Minibinder variants against a DinB-like domain-containing protein

The binder covered a largely hydrophobic surface, edged with charged side chains, on a DinB-like domain-containing protein from Hymenobacteraceae. It started as a 67-residue minibinder of three helices. All structures and binding effects described here came from computation, not from measurement.

Target sequence: METKTFLTQLQDRVQQIKDTAHYAFSPLDVAVLNFKLQPTSWSVLECLEHLNRYSRFYLPALEKAIAQTPVSSATQPVKYSWLGKKSLDLVNPESPKKHKTLARMNPQNSQLTTAVLDEFLQHQDTLLHLLGKAESVDLNKKAVPVEFFQLLKLRLGEALEFVVLHEQRHLQQALRVKERASQPISLVV

Starting binder sequence: QRHRADLQARIKRVVRRFERSDDGDEARRAMRELLRLLRELAEEDGDDGSERLEDAIEFARFLLHHR

Structure prediction before any mutation:
Amino acid sequence: METKTFLTQLQDRVQQIKDTAHYAFSPLDVAVLNFKLQPTSWSVLECLEHLNRYSRFYLPALEKAIAQTPVSSATQPVKYSWLGKKSLDLVNPESPKKHKTLARMNPQNSQLTTAVLDEFLQHQDTLLHLLGKAESVDLNKKAVPVEFFQLLKLRLGEALEFVVLHEQRHLQQALRVKERASQPISLVV
Amino acid sequence: QRHRADLQARIKRVVRRFERSDDGDEARRAMRELLRLLRELAEEDGDDGSERLEDAIEFARFLLHHR
């Protein structure tokens, strides 16, 4: 896939993620946003806080990597490393496979507020800005550290896609939780 | 401590080999060696093992085991 088409598709997904989260969650009471189907499952706010923890690391890392990557003068297809392919499979929103959550990224917390949603929405604006800046650089450069093993690098394009797909996965999860919370006569006891 | 520094140097060399690999078989071989070194480093740390080191070990296992 060509760089411009790749980035345009990610920008469209991020805009959709932002709009969906804003319209679905902003009008809801904090009690609904903190509803949990089971004590071990995540609420809407816990899904968003999980994503915020990734963004707190990856958005600054992406900004630094973009700033340090030489300007590309040629259109090149986006390429995927073995590490990149496996990392994207891990977060693929179409995969039913569940994977263990990193302890630092585990949002289990009884005291989340609507500030979590505000932060999430701000992160989408930052991500859209970074996607715009990425149009001028080589997306195939291995430049973005993996959070828990920073000697390993993702390609810039892989990391951008990872962040967006990961957000899509947990936004879908949060929307399912909202539907369950919005049906007070549900069979879930 | 000298053994820990040796392990860290070997880890860096294996990571560089992994990063240069374009071949899935070479990437997998490098990751297997990396997993062994990370486990050895975790044994050196004992009770002081970091969450990030444990996460790195689990990720390496995922990459090698996932089809």

On one side of the site lay a target helix carrying W82, L83, K86 and L90. On the other lay a loop running from K142 through E147, F148, F149, L151 and L152 into a strand at K153, with L102 and R104 nearby. Below, residues numbered 67 or lower belong to the binder, and higher numbers belong to the target. Each variant was made from the baseline, the best design up to that point, and compared with it.

1. A27I/R28M changed neighboring residues in binder helix 2, where A27 rested against the target's W82 and R28 sat close to the like charge of K86. The predicted binding outcome, relative to the baseline, was a large loss, and the pair was dropped. Both I27 and M28 contacted W82, and the like-charge pairing was gone. Although that looked favorable, the larger branched residue at 27 may have crowded the tryptophan, or the helix may have suffered from losing its exposed arginine. Neither mutation was tested alone.

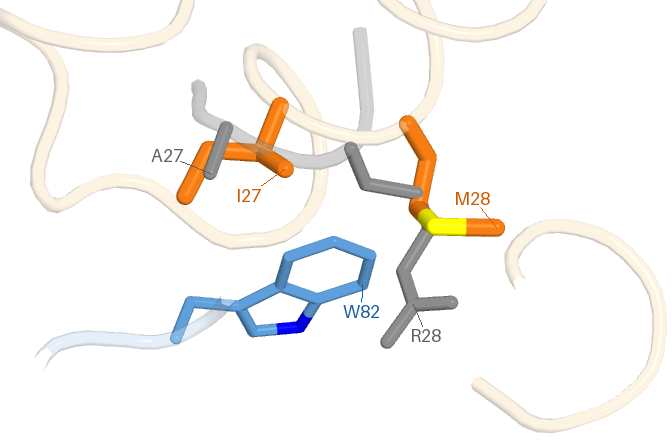
A27I/R28M beside target W82, with old side chains in gray, new ones in orange and target residues in blue. Dashes in these pictures mark polar contacts in a single prediction; the text follows the consensus of the predictions, so the two can differ.

2. G24Y/M31W put aromatic rings into helix 2, where G24 only grazed W82 and M31 lay against it. When this pair was modeled, the complex was strongly destabilized, so the baseline stayed. Y24 met W82, while W31 reached W82, L83 and L152. The added hydrophobic contact did not pay off, perhaps because rigid rings fitted around W82 less easily than a glycine and a flexible methionine. The loss could not be assigned to either mutation.

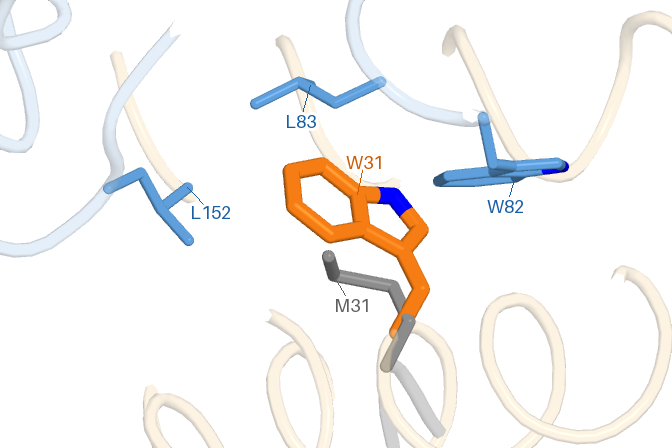
M31W with target W82, L83 and L152.

3. L63F enlarged a helix 3 leucine that nestled against W82, L83 and K86. With L63F, the predicted association seemed to deteriorate sharply, and the mutation was not kept. F63 retained those partners and added S87, and the binder's H66 and R67 made new contacts with K86. The contacts alone did not explain the loss, though a flat ring may have been a poorer fit than leucine against this target helix.

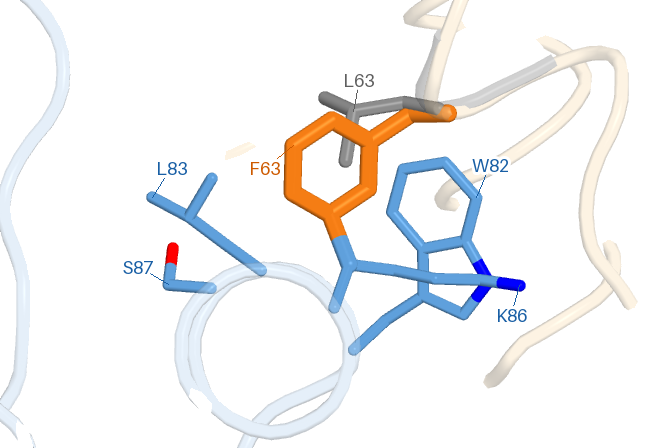
L63F with target W82, L83, K86 and S87.

4. G24D/L63F combined the same replacement of L63, beside W82, L83 and K86, with an aspartate at the glycine that skimmed W82. In summary, the prediction was a neutral change, and the baseline was retained. D24 touched W82 and formed a salt bridge with K85, while F63 extended to S87 and L90. Since L63F alone had been so costly, G24D appeared to offset it, plausibly by placing a negative charge beside a lysine-rich stretch of the target. G24D was never tested with L63 intact.

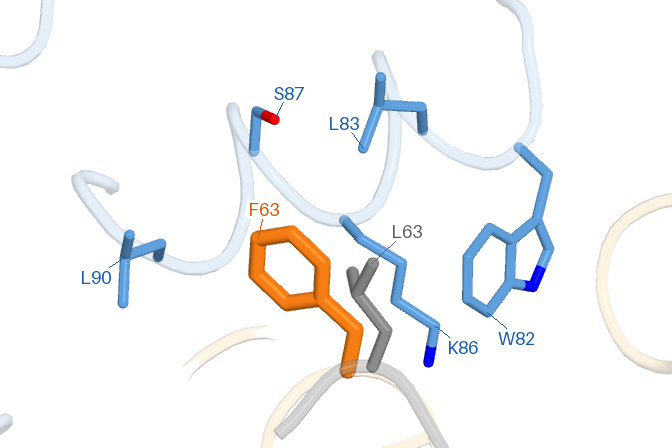
L63F, in the G24D/L63F variant, with target W82, L83, K86, S87 and L90.

5. E19Y/S21E altered the end of helix 1 and the following loop. E19 had formed a salt bridge with K142, a hydrogen bond to it through the binder backbone, and another to the backbone of K153; S21 had only brushed K142. Of the baseline and this variant, neither was predicted to be the better binder, and the mutations were set aside. Y19 lay along K153 and hydrogen-bonded to the L151 backbone, while E21 remained marginal. The backbone of F18 now bonded to K142, so the new interactions may simply have replaced the old.

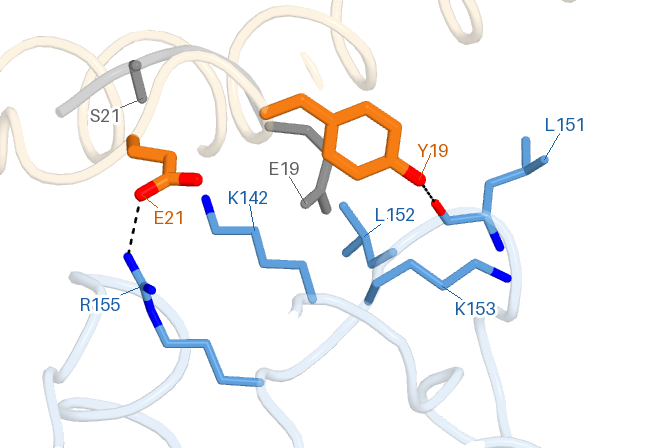
E19Y/S21E with target K142, L151, L152, K153 and R155.

6. D55E lengthened an acidic helix 3 residue that touched L102 and F148 and formed a salt bridge with R104. The computed binding outcome against the baseline was a gain, and this variant became the new baseline. E55 kept L102 and the salt bridge, although it left F148 and came near the like charge of E147. A turn along the helix, F59 gained V146, F149 and L152, while V15 lost F149 and L152. The extra methylene probably let the acid hold R104 while helix 3 settled into a position that buried F59 better.

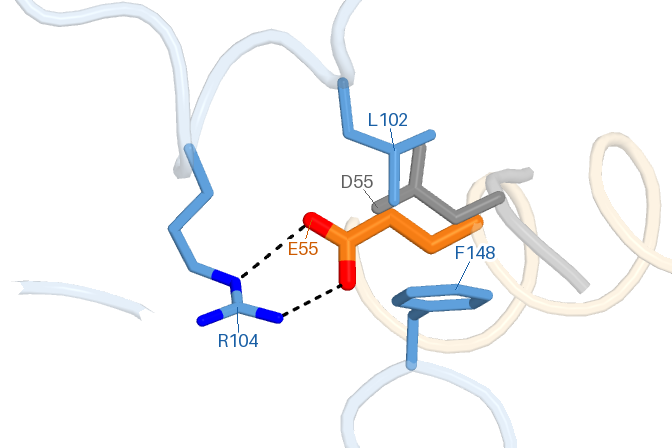
D55E with target L102, R104 and F148.

7. F59S removed the ring that now sat among L83, V146, F148, F149 and L152. In the model, the complex was destabilized, and F59 was kept. S59 touched only F148, and the nearby L63 lost W82 and L83. A small polar side chain presumably left this hydrophobic hollow unfilled and weakened the link between the target's helix and loop surfaces.

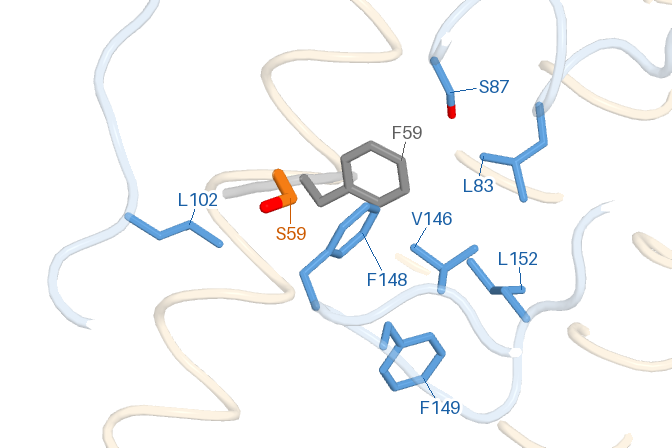
F59S with target L83, S87, L102, V146, F148, F149 and L152.

8. R52L replaced a helix 3 arginine that formed a salt bridge with E147 and hydrogen-bonded to its backbone, while lying near the like charge of R104. With R52L, the modeled association seemed to deteriorate greatly, so the arginine stayed. L52 leaned on F148 but offered E147 nothing, and F59 lost V146 and F149. The hold on E147 was apparently worth more than relief from repulsion by R104. R52 may also have screened the acidic E55 from E147.

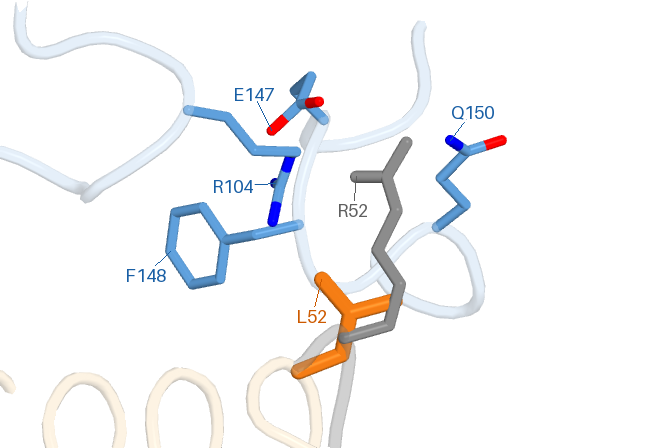
R52L with target R104, E147, F148 and Q150.

9. E51W/F59I changed E51, which lay against R104, and F59, which filled the hollow between L83 and the target loop. The pair amounted to a large predicted setback and was discarded. W51 still met R104, but I59 reached only L102 and F148, and L63 lost L83. As with serine, a shorter residue at 59 seemed unable to span the hollow, even though isoleucine was hydrophobic. Losing a negative charge beside R104 may have added to the cost.

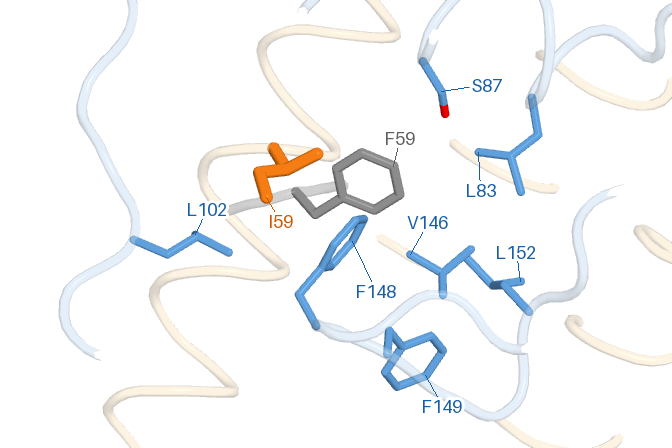
F59I with target L83, S87, L102, V146, F148, F149 and L152.

10. V15L extended a helix 1 valine that contacted L151. Of the two designs, the baseline was predicted to be the better binder, and it was retained. L15 found no partner beyond L151, while E19 lost its bond to the K153 backbone, E51 left R104 and F59 left V146. The longer side chain may have nudged the binder away from the target loop.

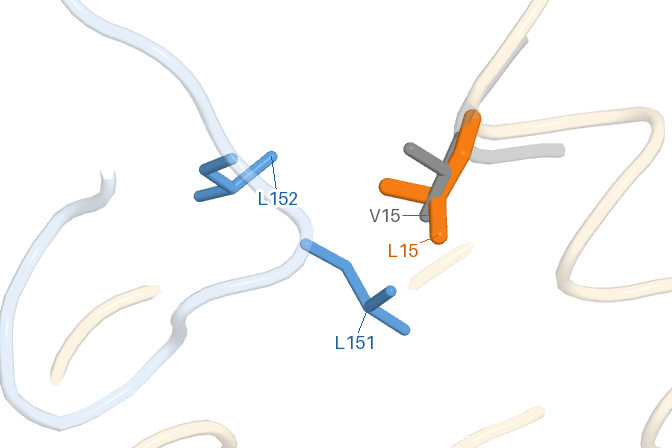
V15L with target L151 and L152.

11. E51Y/F59W placed large aromatics at E51, beside R104, and at F59, among L83, V146, F148, F149 and L152. The predicted outcome for binding was a heavy loss, leaving the baseline unchanged. Y51 contacted F149 and L151 instead of R104, and W59 kept L83, F148 and L152 but not V146 or F149. The E55 salt bridge with R104 and the R52 bond to the E147 backbone both disappeared. Either ring could have displaced helix 3 enough to break these polar anchors.

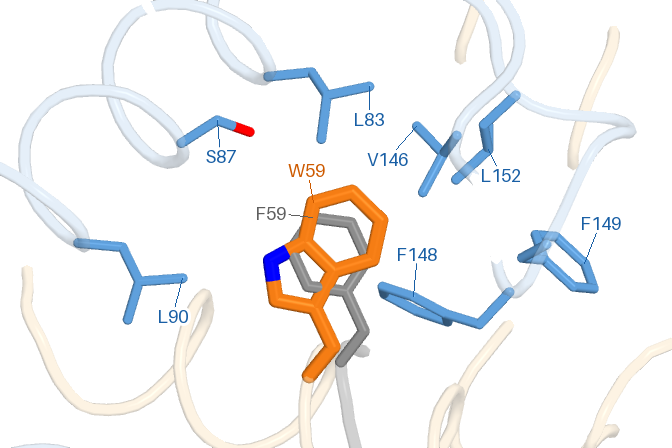
F59W with target L83, S87, L90, V146, F148, F149 and L152.

12. F62S/H66V trimmed the binder's C-terminal end. F62 had rested on L90 and H99, while H66 had touched K97 and hydrogen-bonded to K86 through its own backbone. When the pair was modeled, the complex was stabilized, and both mutations joined the baseline. S62 kept only L90, and V66 had no lasting contact with the target. Elsewhere, L64 gained W82, V15 regained L152 and E55 regained F148, although F59 lost F149 and L152 and E19 lost its bond to K153. Less bulk at this end may have let the binder seat more comfortably, but the contacts gave no clear explanation, and neither mutation was isolated.

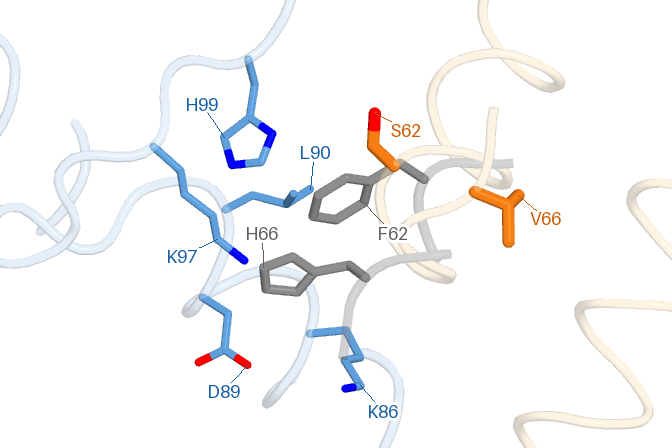
F62S/H66V with target K86, D89, L90, K97 and H99.

13. E19N shortened and neutralized a residue whose remaining interaction was a hydrogen bond from its backbone to K142. With E19N, the predicted association seemed to hold, and E19 stayed in the baseline. N19 kept that bond, lay against K153 and hydrogen-bonded to the backbones of L151 and K153. Together with the E19Y/S21E result, this suggested a tolerant edge position, where new hydrogen bonds largely replace those made with water.

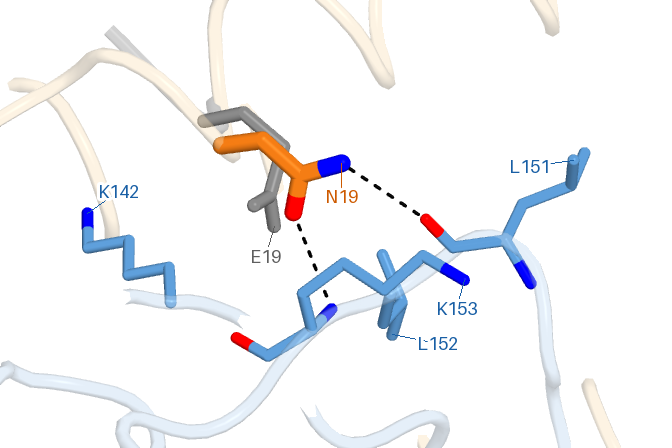
E19N with target K142, L151, L152 and K153.

14. M31A/E58I shrank the methionine against W82 and made a glutamate against L102 hydrophobic. The computed result was a major setback, and neither mutation was carried forward. A31 still touched W82, I58 met K100 instead of L102, and L38 and F59 lost F149 and V146, respectively. Alanine probably covered the tryptophan less well, and isoleucine offered no complementary charge to K100, but the two effects could not be separated.

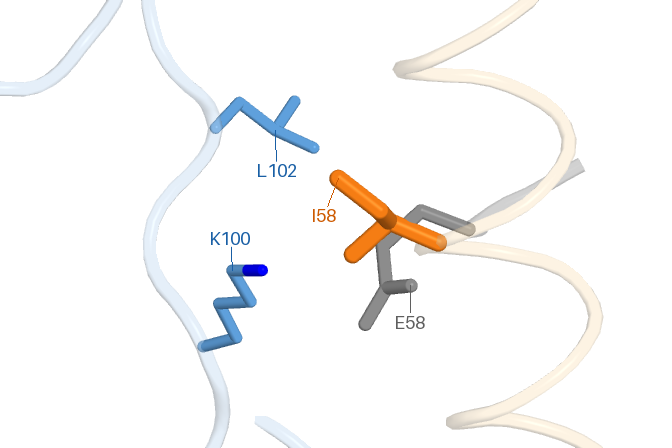
E58I with target K100 and L102.

15. A56I enlarged a helix 3 alanine that sat against F149. Between the baseline and this variant, the baseline was by far the better predicted binder, so A56 stayed. I56 touched both F148 and F149, but L38 lost F149, V15 lost L152 and E51 lost R104. The alanine probably left room for F149 to settle among the binder's helices, and the branched side chain intruded on that space.

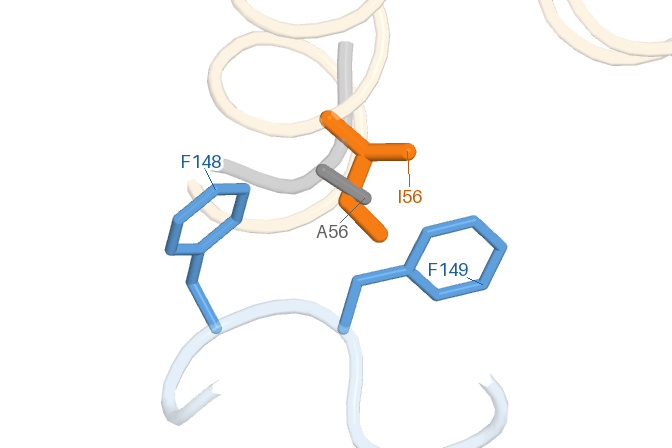
A56I with target F148 and F149.

The best design overall was D55E/F62S/H66V. It was predicted to bind far better than the starting design, and its interface was modeled with confidence.

Final binder sequence: QRHRADLQARIKRVVRRFERSDDGDEARRAMRELLRLLRELAEEDGDDGSERLEEAIEFARSLLHVR

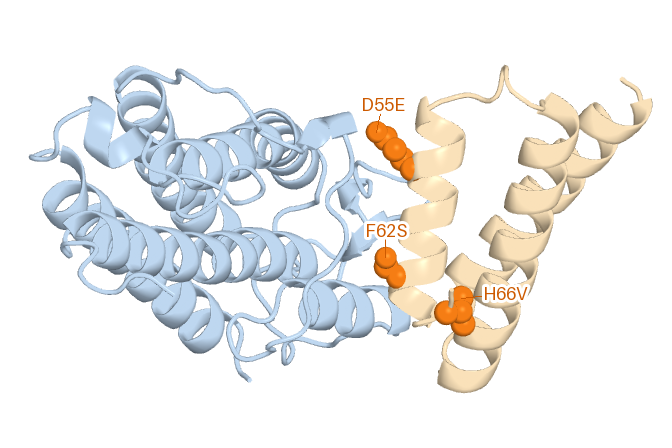
The whole final complex, with the target in pale blue, the binder in pale orange and the side chains that differ from the start as orange spheres.

For this target, the predictions favored a closely fitted hydrophobic center flanked by complementary charges. Binder helix 3 carried much of the interface, with phenylalanine at 59 bridging L83 and the V146/F148 loop, a small alanine at 56 against F149, and leucine at 63 against the W82 helix. Beside them, the models preferred arginine at 52 for E147, and glutamate over aspartate at 55 for R104. F18, A27 and M31 covered W82, L34 and L38 met F149, and valine did better than leucine at 15 beside L151. Smaller residues at 62 and 66 were favored as a pair, position 19 tolerated substitution, and an acid at 24 near K85 looked useful, though only in the presence of L63F.

The predictions argued against adding bulk around W82 and F149, replacing F59, or trading the charged residues at 51, 52 and 58 for hydrophobic ones, although the changes at 51 and 58 were seen only in combination. Several variants touched more of the target at the mutated position and were still predicted to bind worse, so preserving the fit of neighboring residues appeared to matter more than adding contacts.